# Designing a minibinder against a NUDIX hydrolase

This site asks a binder to handle greasy and charged chemistry side by side. Strands offer backbone hydrogen-bonding groups, a loop presents a tryptophan, and arginines, with their hydrocarbon stems and positive tips, lie all around. Any polar group that the binder covers gives up water and needs a partner in return.

The target is a NUDIX hydrolase from Alphaproteobacteria, possibly one domain of it: MDGADRPVVGVGVVVLRGDDVLLVRRGEPPRKDQWSIPGGKQERGETVRDAARREIREETGVEIALIGLVDVVDGIRRDATGATVSHYTLIDFAAEWVSGEAVAGDDAAEARWTPLDGLDDYRLWSETRRIIAAAAAMRDDARGRRGGSP

The starting binder is a helical protein of 69 residues: QEESFRELLRALFEYAGLPPPPEEEVRLAVETSSDAWDFFRRSYPDTYSEEDLEQAREGAEERLRARRQ

In silico complex, binder last:
């Protein structure tokens, strides 16, 4: 009703396990067969952090501990007259893997632990590459305080 | 031709993960634009870098070439 023209809110999660990041390959259009970080739409009544945990569980079967918010990305499309015809707000989190084997859910064709230094072969969008790097840095800052504490 | 314009435009939107534009918008673009790439690029000036737009172009064109063979 009153929210008919409001942005769609989505979440994305960089799930880290050691030197690997979890990627999913899309099984359906749009962007079929493209790799990206897992995520999906926020549902009514959820916090964005709850949506992040739910989507990861649904798409990949793993449990995660959120580290923090990496960034918010706007996806705005305008028609030839300049009017806004679609609007997404994507909220990206960094997280660490806690438990579970990564197994693609119904919405994904594949879920794969991928070395952070092997991402070039996946044709990721530049924003996705940036978010992965920022999340990995955030995790390292949280752990690797000066002095090398575990 | 118009069919090639529509094919490339659809491929670009699918590659970028965007909903297809309404038919009325597509028809206008065909009438007023010289190529689908130019129309696609102008549709997202604030969302993607030029690098990402060129990547989408290359990806979409590769997929179309594969289908035509």
């Amino acid at each position: 009703m009153d929210g008919a023209d409001r942005p769609v809110v989505g979440v994305g999660v960089v799930v880290l396990r050691g030197d690997d990041v979890l990627l999913v390959r899309r099984g359906e259009p749009p962007r079929k067969d493209q790799w990206s970080i897992p995520g999906g739409k926020q549902e009514r009544g959820e916090t964005v952090r709850d949506a992040a945990r739910r989507e990861i569980r649904e798409e990949t079967g793993v449990e995660i501990a959120l580290i923090g918010l990496v960034d918010v990305v706007d996806g705005i499309r305008r028609d030839a007259t300049g009017a806004t015809v679609s609007h997404y707000t994507l909220i990206d989190f960094a997280a660490e893997w806690v438990s579970g084997e990564a197994v693609a859910g119904d919405d994904a064709a594949e879920a794969r632990w991928t070395p952070l230094d092997g991402l070039d072969d996946y044709r990721l969008w530049s924003e996705t590459r940036r978010i992965i790097a920022a999340a990995a840095a955030m995790r390292d800052d949280a752990r690797g305080r000066r002095g090398g504490s575990p | 031709q118009e069919e090639s314009f529509r094919e490339l435009l659809r491929a670009l939107f699918e590659y970028a993960g965007l909903p297809p534009p309404p038919e009325e918008e597509v028809r206008l673009a065909v009438e007023t634009s010289s190529d689908a790439w130019d129309f696609f690029r102008r549709s997202y000036p604030d969302t993607y870098s030029e690098e990402d737009l060129e990547q989408a172009r290359e990806g979409a064109e590769e997929r179309l070439r594969a289908r035509r063979q």

Nothing here is tested at the bench, and all structures and effects on binding are computed.

In the starting model, the binder's Phe13, Glu25, Tyr44 and Thr47 meet the target's strand around Ile76 and Arg77. The binder's Tyr15, Tyr48, Asp52 and Ala56 gather around the target's Trp125. Substitutions always refer to the binder, and each candidate is built on and compared with the reference, the best design so far.

## E14I, Y15Q, G17A and P21L

Basically, E14I, Y15Q, G17A and P21L push predicted binding downward. In helix 1, Glu14 makes a backbone hydrogen bond with the target's Arg31, and Tyr15 rests against the target's Gln34 and Trp125. Loop residues Gly17 and Pro21 only graze the target. Losing the aromatic ring may matter, but the candidate has no reliable pose to confirm it.

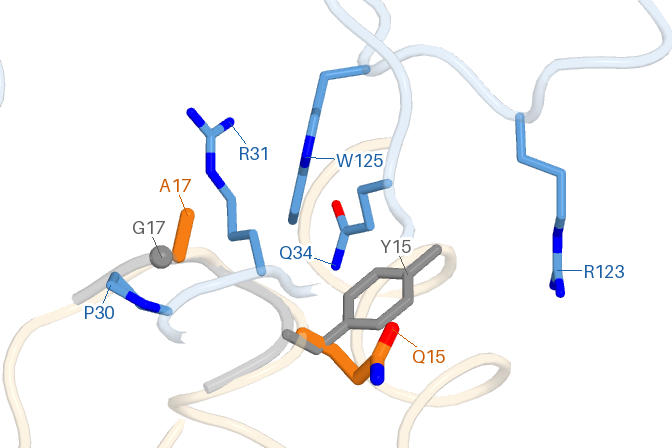
Y15Q and G17A overlaid on the earlier pose near target Arg31, Gln34 and Trp125, with old side chains gray, new ones orange and target residues blue. Each close-up shows one of several predicted models, with close polar atoms joined by dashes; the discussion ignores those that don't recur across predictions.

## Y44E and Y48I

Following Y44E and Y48I, the binder is predicted to bind more weakly. Tyr44 in helix 3 lies against the target's Arg77, and Tyr48 in the next loop against its Trp125. Both flat rings disappear, and the model cannot place the candidate confidently. Offering arginine a negative charge does not rescue this pair.

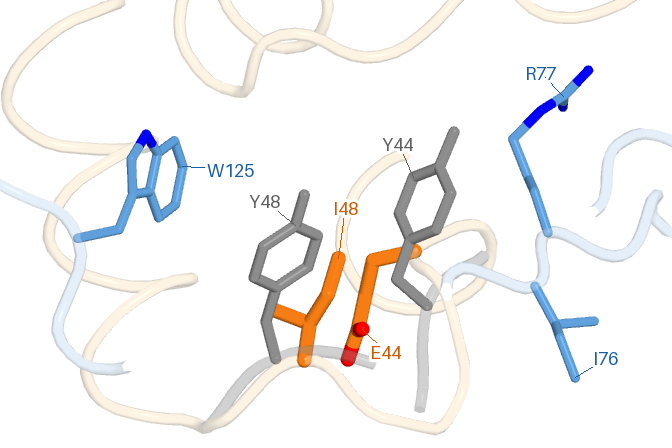
Y44E and Y48I overlaid on the earlier pose, with target Ile76, Arg77 and Trp125.

## S49G and A56P

The S49G, A56P variant should bind less tightly than the reference, according to the model. Loop residue Ser49 brushes the target's Ser126, while Ala56 in helix 4 sits against its Trp125. No dependable pose emerges. Proline lacks the amide hydrogen a helix needs and glycine loosens a loop, so either could disturb the fold.

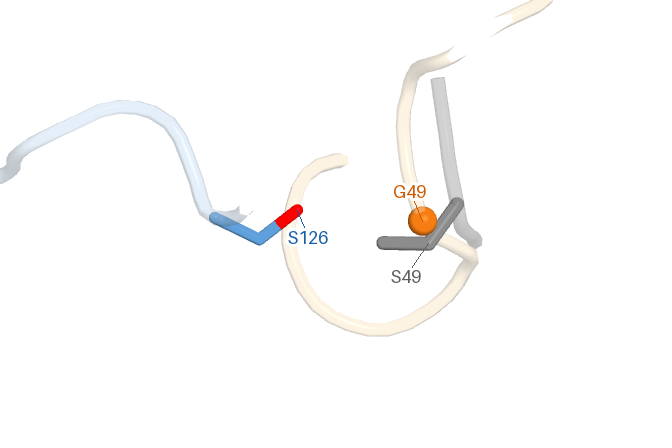
S49G beside target Ser126.

## A16S and D52E

Basically, A16S and D52E lower predicted binding. Ala16 in helix 1 is marginal to the interface, but Asp52 in helix 4 touches the target's Trp125 and hydrogen-bonds to both backbone and side chain of its Ser126. Glutamate keeps the charge and may overshoot those partners, although the new pose is too uncertain to tell.

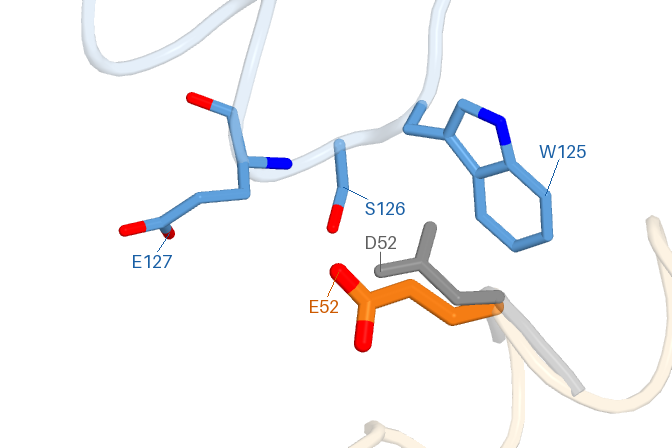
D52E overlaid on the earlier pose, with target Trp125, Ser126 and Glu127.

## S33F and Y44F

Following S33F and Y44F, the binder is expected to bind more strongly. Loop residue Ser33 has no lasting contact, whereas Phe33 covers the target's Ala80, and the binder's Glu25 gains a hydrogen bond to the Ala80 backbone. Phe44 still lies on the target's Arg77, so that contact needs no hydroxyl. The new nonpolar contact may help offset links lost to the target's Lys32, Gln34 and Arg123. This candidate becomes the reference.

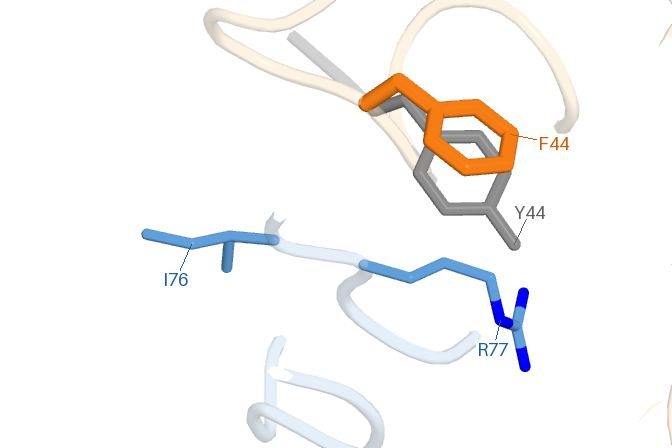
Y44F with target Ile76 and Arg77.

## P45Q and R68L

The P45Q, R68L variant is predicted to bind more tightly than the reference. Loop residue 45 gives up its contact with the target's Arg78, and position 68 in helix 4 stays clear of the target. However, the binder's Asp46 now packs against the target's Ile76 and forms a salt bridge with Arg78, while its Ser43 hydrogen-bonds to the target's Arg77. Removing proline may let the loop settle along the strand. Both substitutions carry forward.

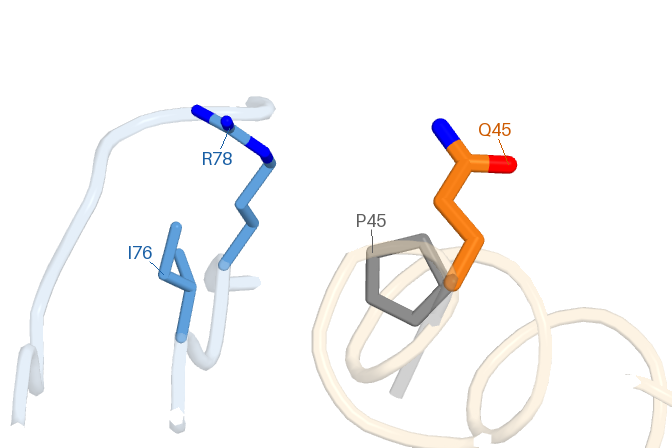
P45Q with target Ile76 and Arg78.

## P21L and D52N

Basically, P21L and D52N push computed binding downward. Loop position 21 skims the target's Arg77 either way. Asn52 keeps the hydrogen bonds to the target's Ser126 but packs less against it, and the binder's Tyr15 leaves the target's Trp125. A neutral amide may suit this spot, at the start of a target helix, less well than a carboxylate.

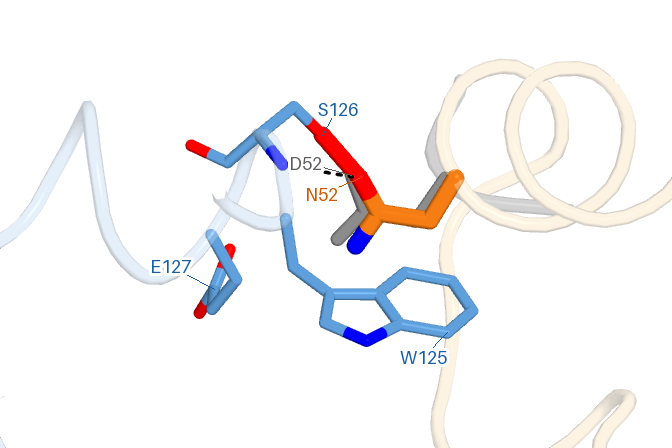
D52N with target Trp125, Ser126 and Glu127.

## F44V and D52P

Following F44V and D52P, predicted binding is far weaker. Val44 hardly reaches the target's Arg77, which phenylalanine covers. Pro52 touches the target's Trp125 and Glu127 but cannot make aspartate's hydrogen bonds to Ser126. Both sides of the interface suffer, and new contacts from the binder's Thr47 and Gln55 do not compensate.

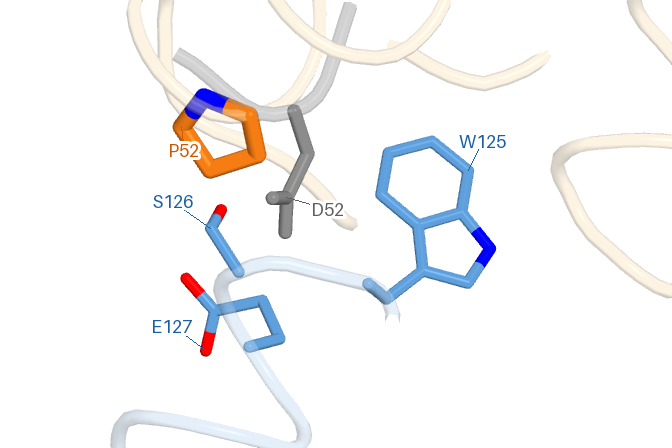
D52P with target Trp125, Ser126 and Glu127.

## G17L and P21I

The G17L, P21I variant is expected to bind far less tightly than the reference. Gly17 only brushes the target's Pro30, Arg31 and Gln34, and Pro21 its Arg77. The candidate has no trustworthy pose, and such light contacts do not explain the drop. Glycine and proline may instead shape the loop after helix 1.

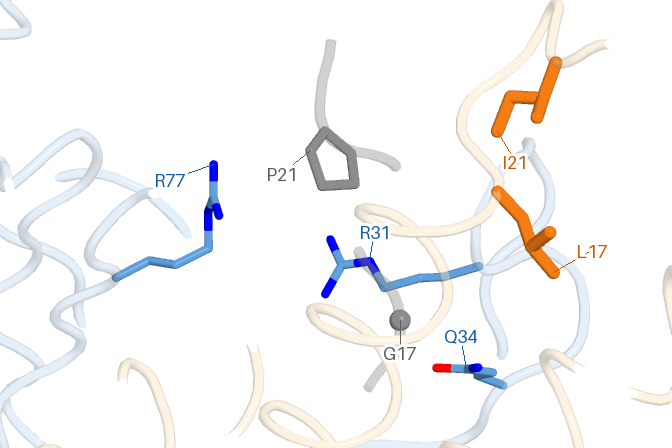
G17L and P21I overlaid on the earlier pose, with target Arg31, Gln34 and Arg77.

## F33H and E51D

Basically, F33H and E51D leave predicted binding about where it is. His33 covers the target's Ala80 as phenylalanine does, suggesting that a more polar ring can serve. In helix 4, either acid at position 51 just grazes the target's Ser126. The reference stays.

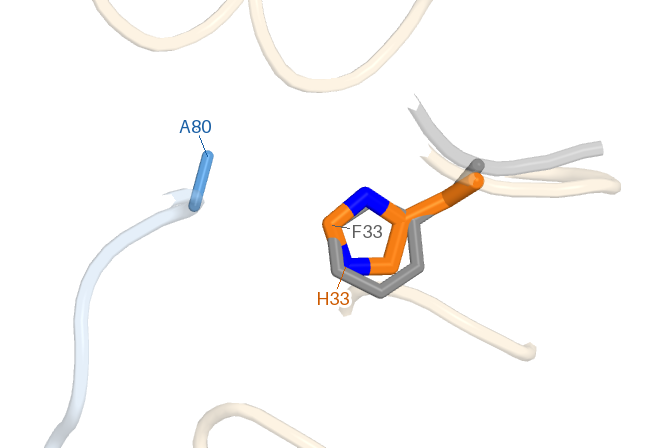
F33H beside target Ala80.

## Q55H and A56Y

Following Q55H and A56Y, the binder is predicted to bind about as strongly as before. In helix 4, His55 drops glutamine's hydrogen bond to the target's Leu124 backbone, and Tyr56 touches the target's Trp125 less than alanine does. The binder's Thr47 moves onto that tryptophan as Tyr15 and Asp52 stop packing there. The contacts do not explain the even result, and neither substitution is kept.

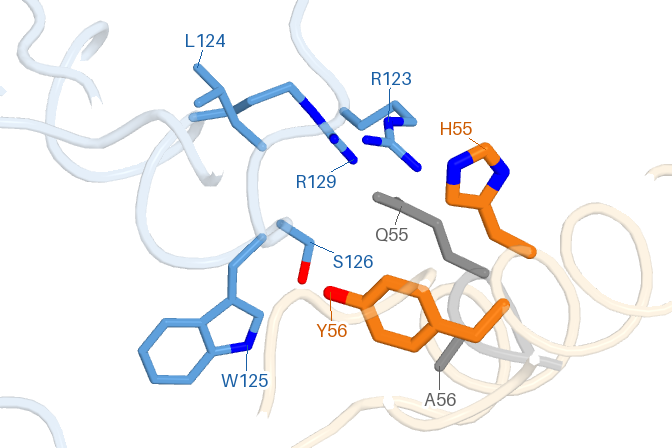
Q55H and A56Y with target Arg123, Leu124 and Trp125.

## F13Y, L18A, F44Q and E62L

The F13Y, L18A, F44Q, E62L variant should, by prediction, bind less tightly than the reference. The pose shifts: position 13 in helix 1 moves from the target's Arg77 to Ala80, and Gln44 trades packing on Arg77 for a hydrogen bond to the target's Arg78 backbone. The binder's Glu25 loses its salt bridge to Arg77, while positions 18 and 62 remain peripheral. The ring at 44 may help hold the binder in register.

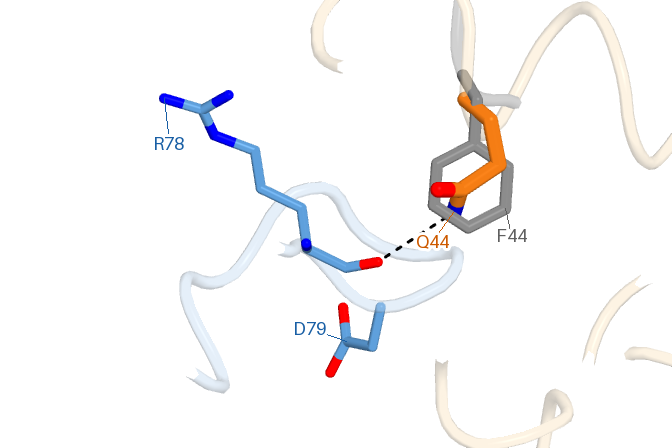
F44Q with target Arg78 and Asp79, the old binder overlaid on the new pose.

## E51L and A56Q

Basically, E51L and A56Q reduce predicted binding. Leu51 presses on the target's Ser126 more than glutamate does, and Gln56 keeps alanine's contact with the target's Trp125. Yet the binder's Tyr15 loses that tryptophan, perhaps because the packing around it rearranges.

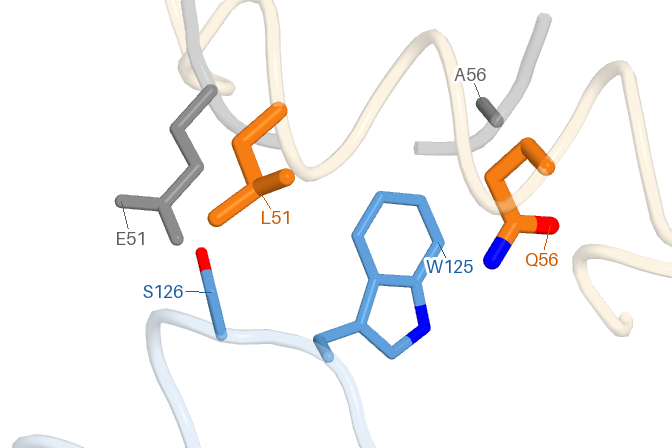
E51L and A56Q with target Trp125 and Ser126.

## Y15T, S43A, D46G and E51A

Following Y15T, S43A, D46G and E51A, the binder is expected to bind more weakly. Thr15 no longer reaches the target's Trp125, and Gly46 has no side chain for its Ile76 and Arg78. Ala43 in helix 3 loses serine's side-chain hydrogen bonds but keeps the backbone pairing with Arg78. Ala51 gives up only a faint contact. With so much trimmed at once, no single cause stands out.

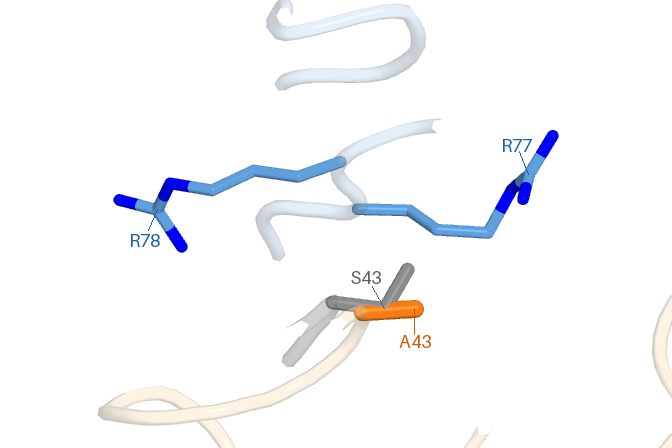
S43A with target Arg77 and Arg78.

## Y48F and A56L

The Y48F, A56L variant is predicted to bind less tightly than the reference. Both positions still pack against the target's Trp125, but the binder's Tyr15 no longer does, and its Phe13 and Ser43 lose their hold on the target's Arg77. Tyr15 has now left the tryptophan with tyrosine, glutamine and leucine at 56, which hints at crowding.

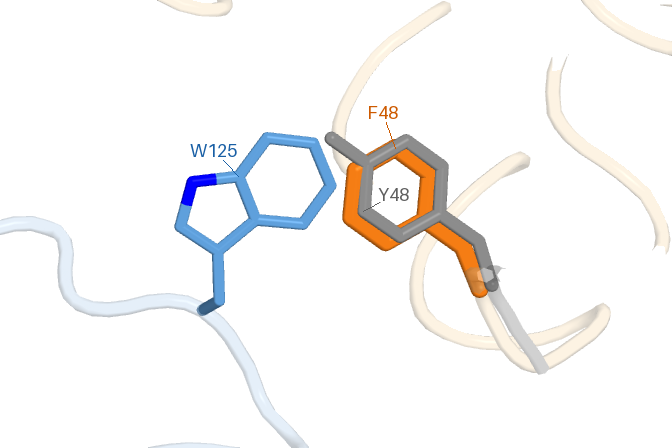
Y48F beside target Trp125.

## T47S and S49N

Basically, T47S and S49N push predicted binding upward. Ser47 preserves threonine's contact with the target's Gly75 and its hydrogen bond to the Ile76 backbone. In the same loop, Asn49 hydrogen-bonds to the target's Ser126, where serine makes no stable contact. The longer amide plausibly supplies the reach, and this candidate is the new reference.

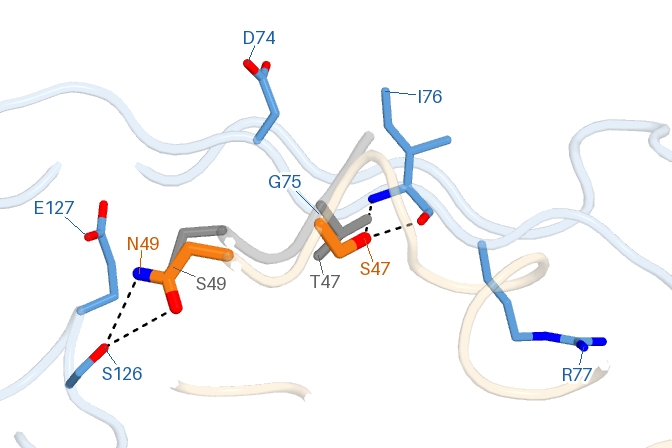
T47S and S49N with target Gly75, Ile76 and Ser126.

## Q1S, L18V, S43A and Y48F

Following Q1S, L18V, S43A and Y48F, the binder is predicted to bind more strongly. Position 1 stays off the target, and loop residue 18 remains marginal near its Pro30. Ala43 retains only the backbone pairing with the target's Arg78, and Phe48 takes over tyrosine's place on its Trp125. These contacts do not explain the gain. All four carry forward, including S43A and Y48F, which appear earlier in less favored combinations.

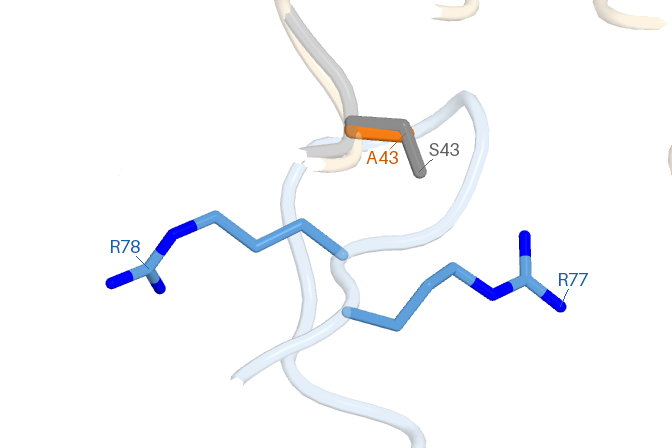
S43A with target Arg77 and Arg78.

## Y15A and W37E

The Y15A, W37E variant is expected to bind less tightly than the reference. Tyr15 packs against the target's Arg123 and Trp125 and makes a backbone hydrogen bond to its Gln34; alanine keeps none of this. Position 37 in helix 3 has no steady target contact either way, but replacing tryptophan with a charge could unsettle the binder's fold.

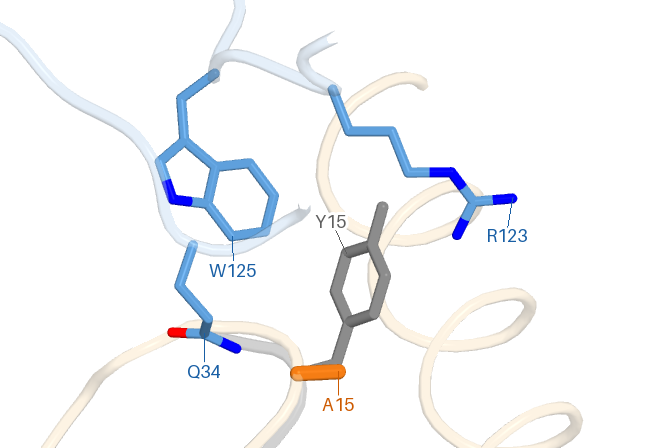
Y15A with target Gln34, Arg123 and Trp125.

## F33L, D46N, E51M and R63E

Basically, F33L, D46N, E51M and R63E push predicted binding sharply downward. They remove the ring over the target's Ala80 and the acids that pair with its Arg78 and, in this reference, Arg129. Reversing the charge at position 63 in helix 4 might ease repulsion from the target's Arg123, but no credible pose remains to show it. The lost salt bridges are a plausible cause.

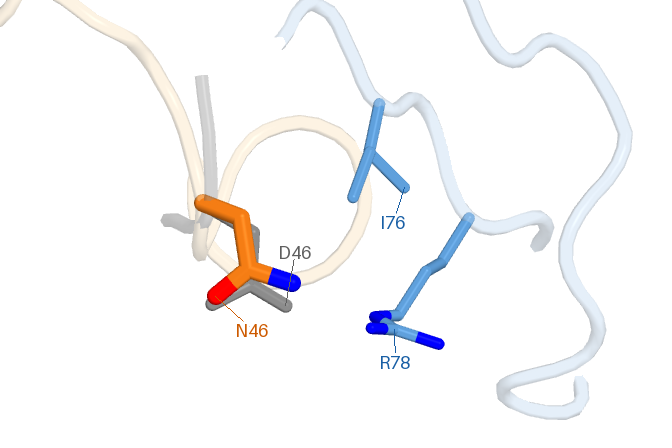
D46N overlaid on the earlier pose, with target Ile76 and Arg78.

## The final design

The best design carries Q1S, L18V, S33F, S43A, Y44F, P45Q, T47S, Y48F, S49N and R68L. It is predicted to bind far better than the start, with a confidently modelled interface.

Its sequence is: SEESFRELLRALFEYAGVPPPPEEEVRLAVETFSDAWDFFRRAFQDSFNEEDLEQAREGAEERLRARLQ

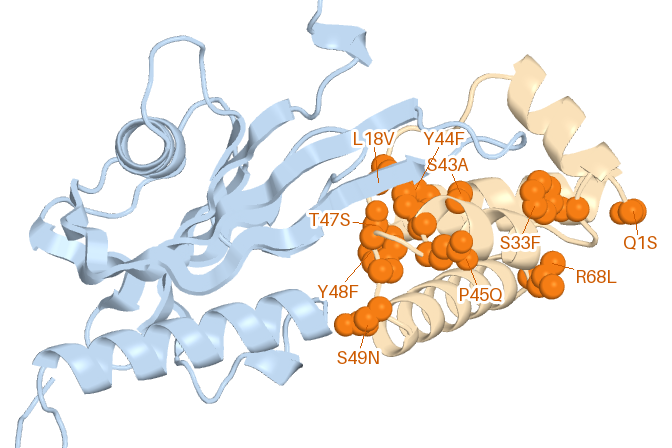
The final complex, with the target pale blue, the binder pale orange and side chains that differ from the start as orange spheres.

## What this target wants from a binder

The predictions favor a binder that holds two patches at once, although substitutions always come in groups, so each preference is an inference. Along the target's Gly75 to Ala80, they favor an aromatic ring at binder position 44 against Arg77, and acids at 25 and 46 for Arg77 and Arg78. A small hydroxyl at 47 meets the Ile76 backbone, position 43 pairs with Arg78 through its own backbone, and a ring at 33 covers Ala80.

Around the target's Trp125, the models favor aromatic rings at binder positions 15 and 48, with a small alanine at 56. The binder's Asp52 and Asn49 supply hydrogen bonds to the target's Ser126, and its Glu51 pairs with Arg129.

The predictions argue against stripping the rings from 15, 44 or 48, neutralizing Asp46, replacing Asp52 even with a close relative, placing proline in helix 4, or exchanging Gly17 and Pro21 for bulky aliphatic residues.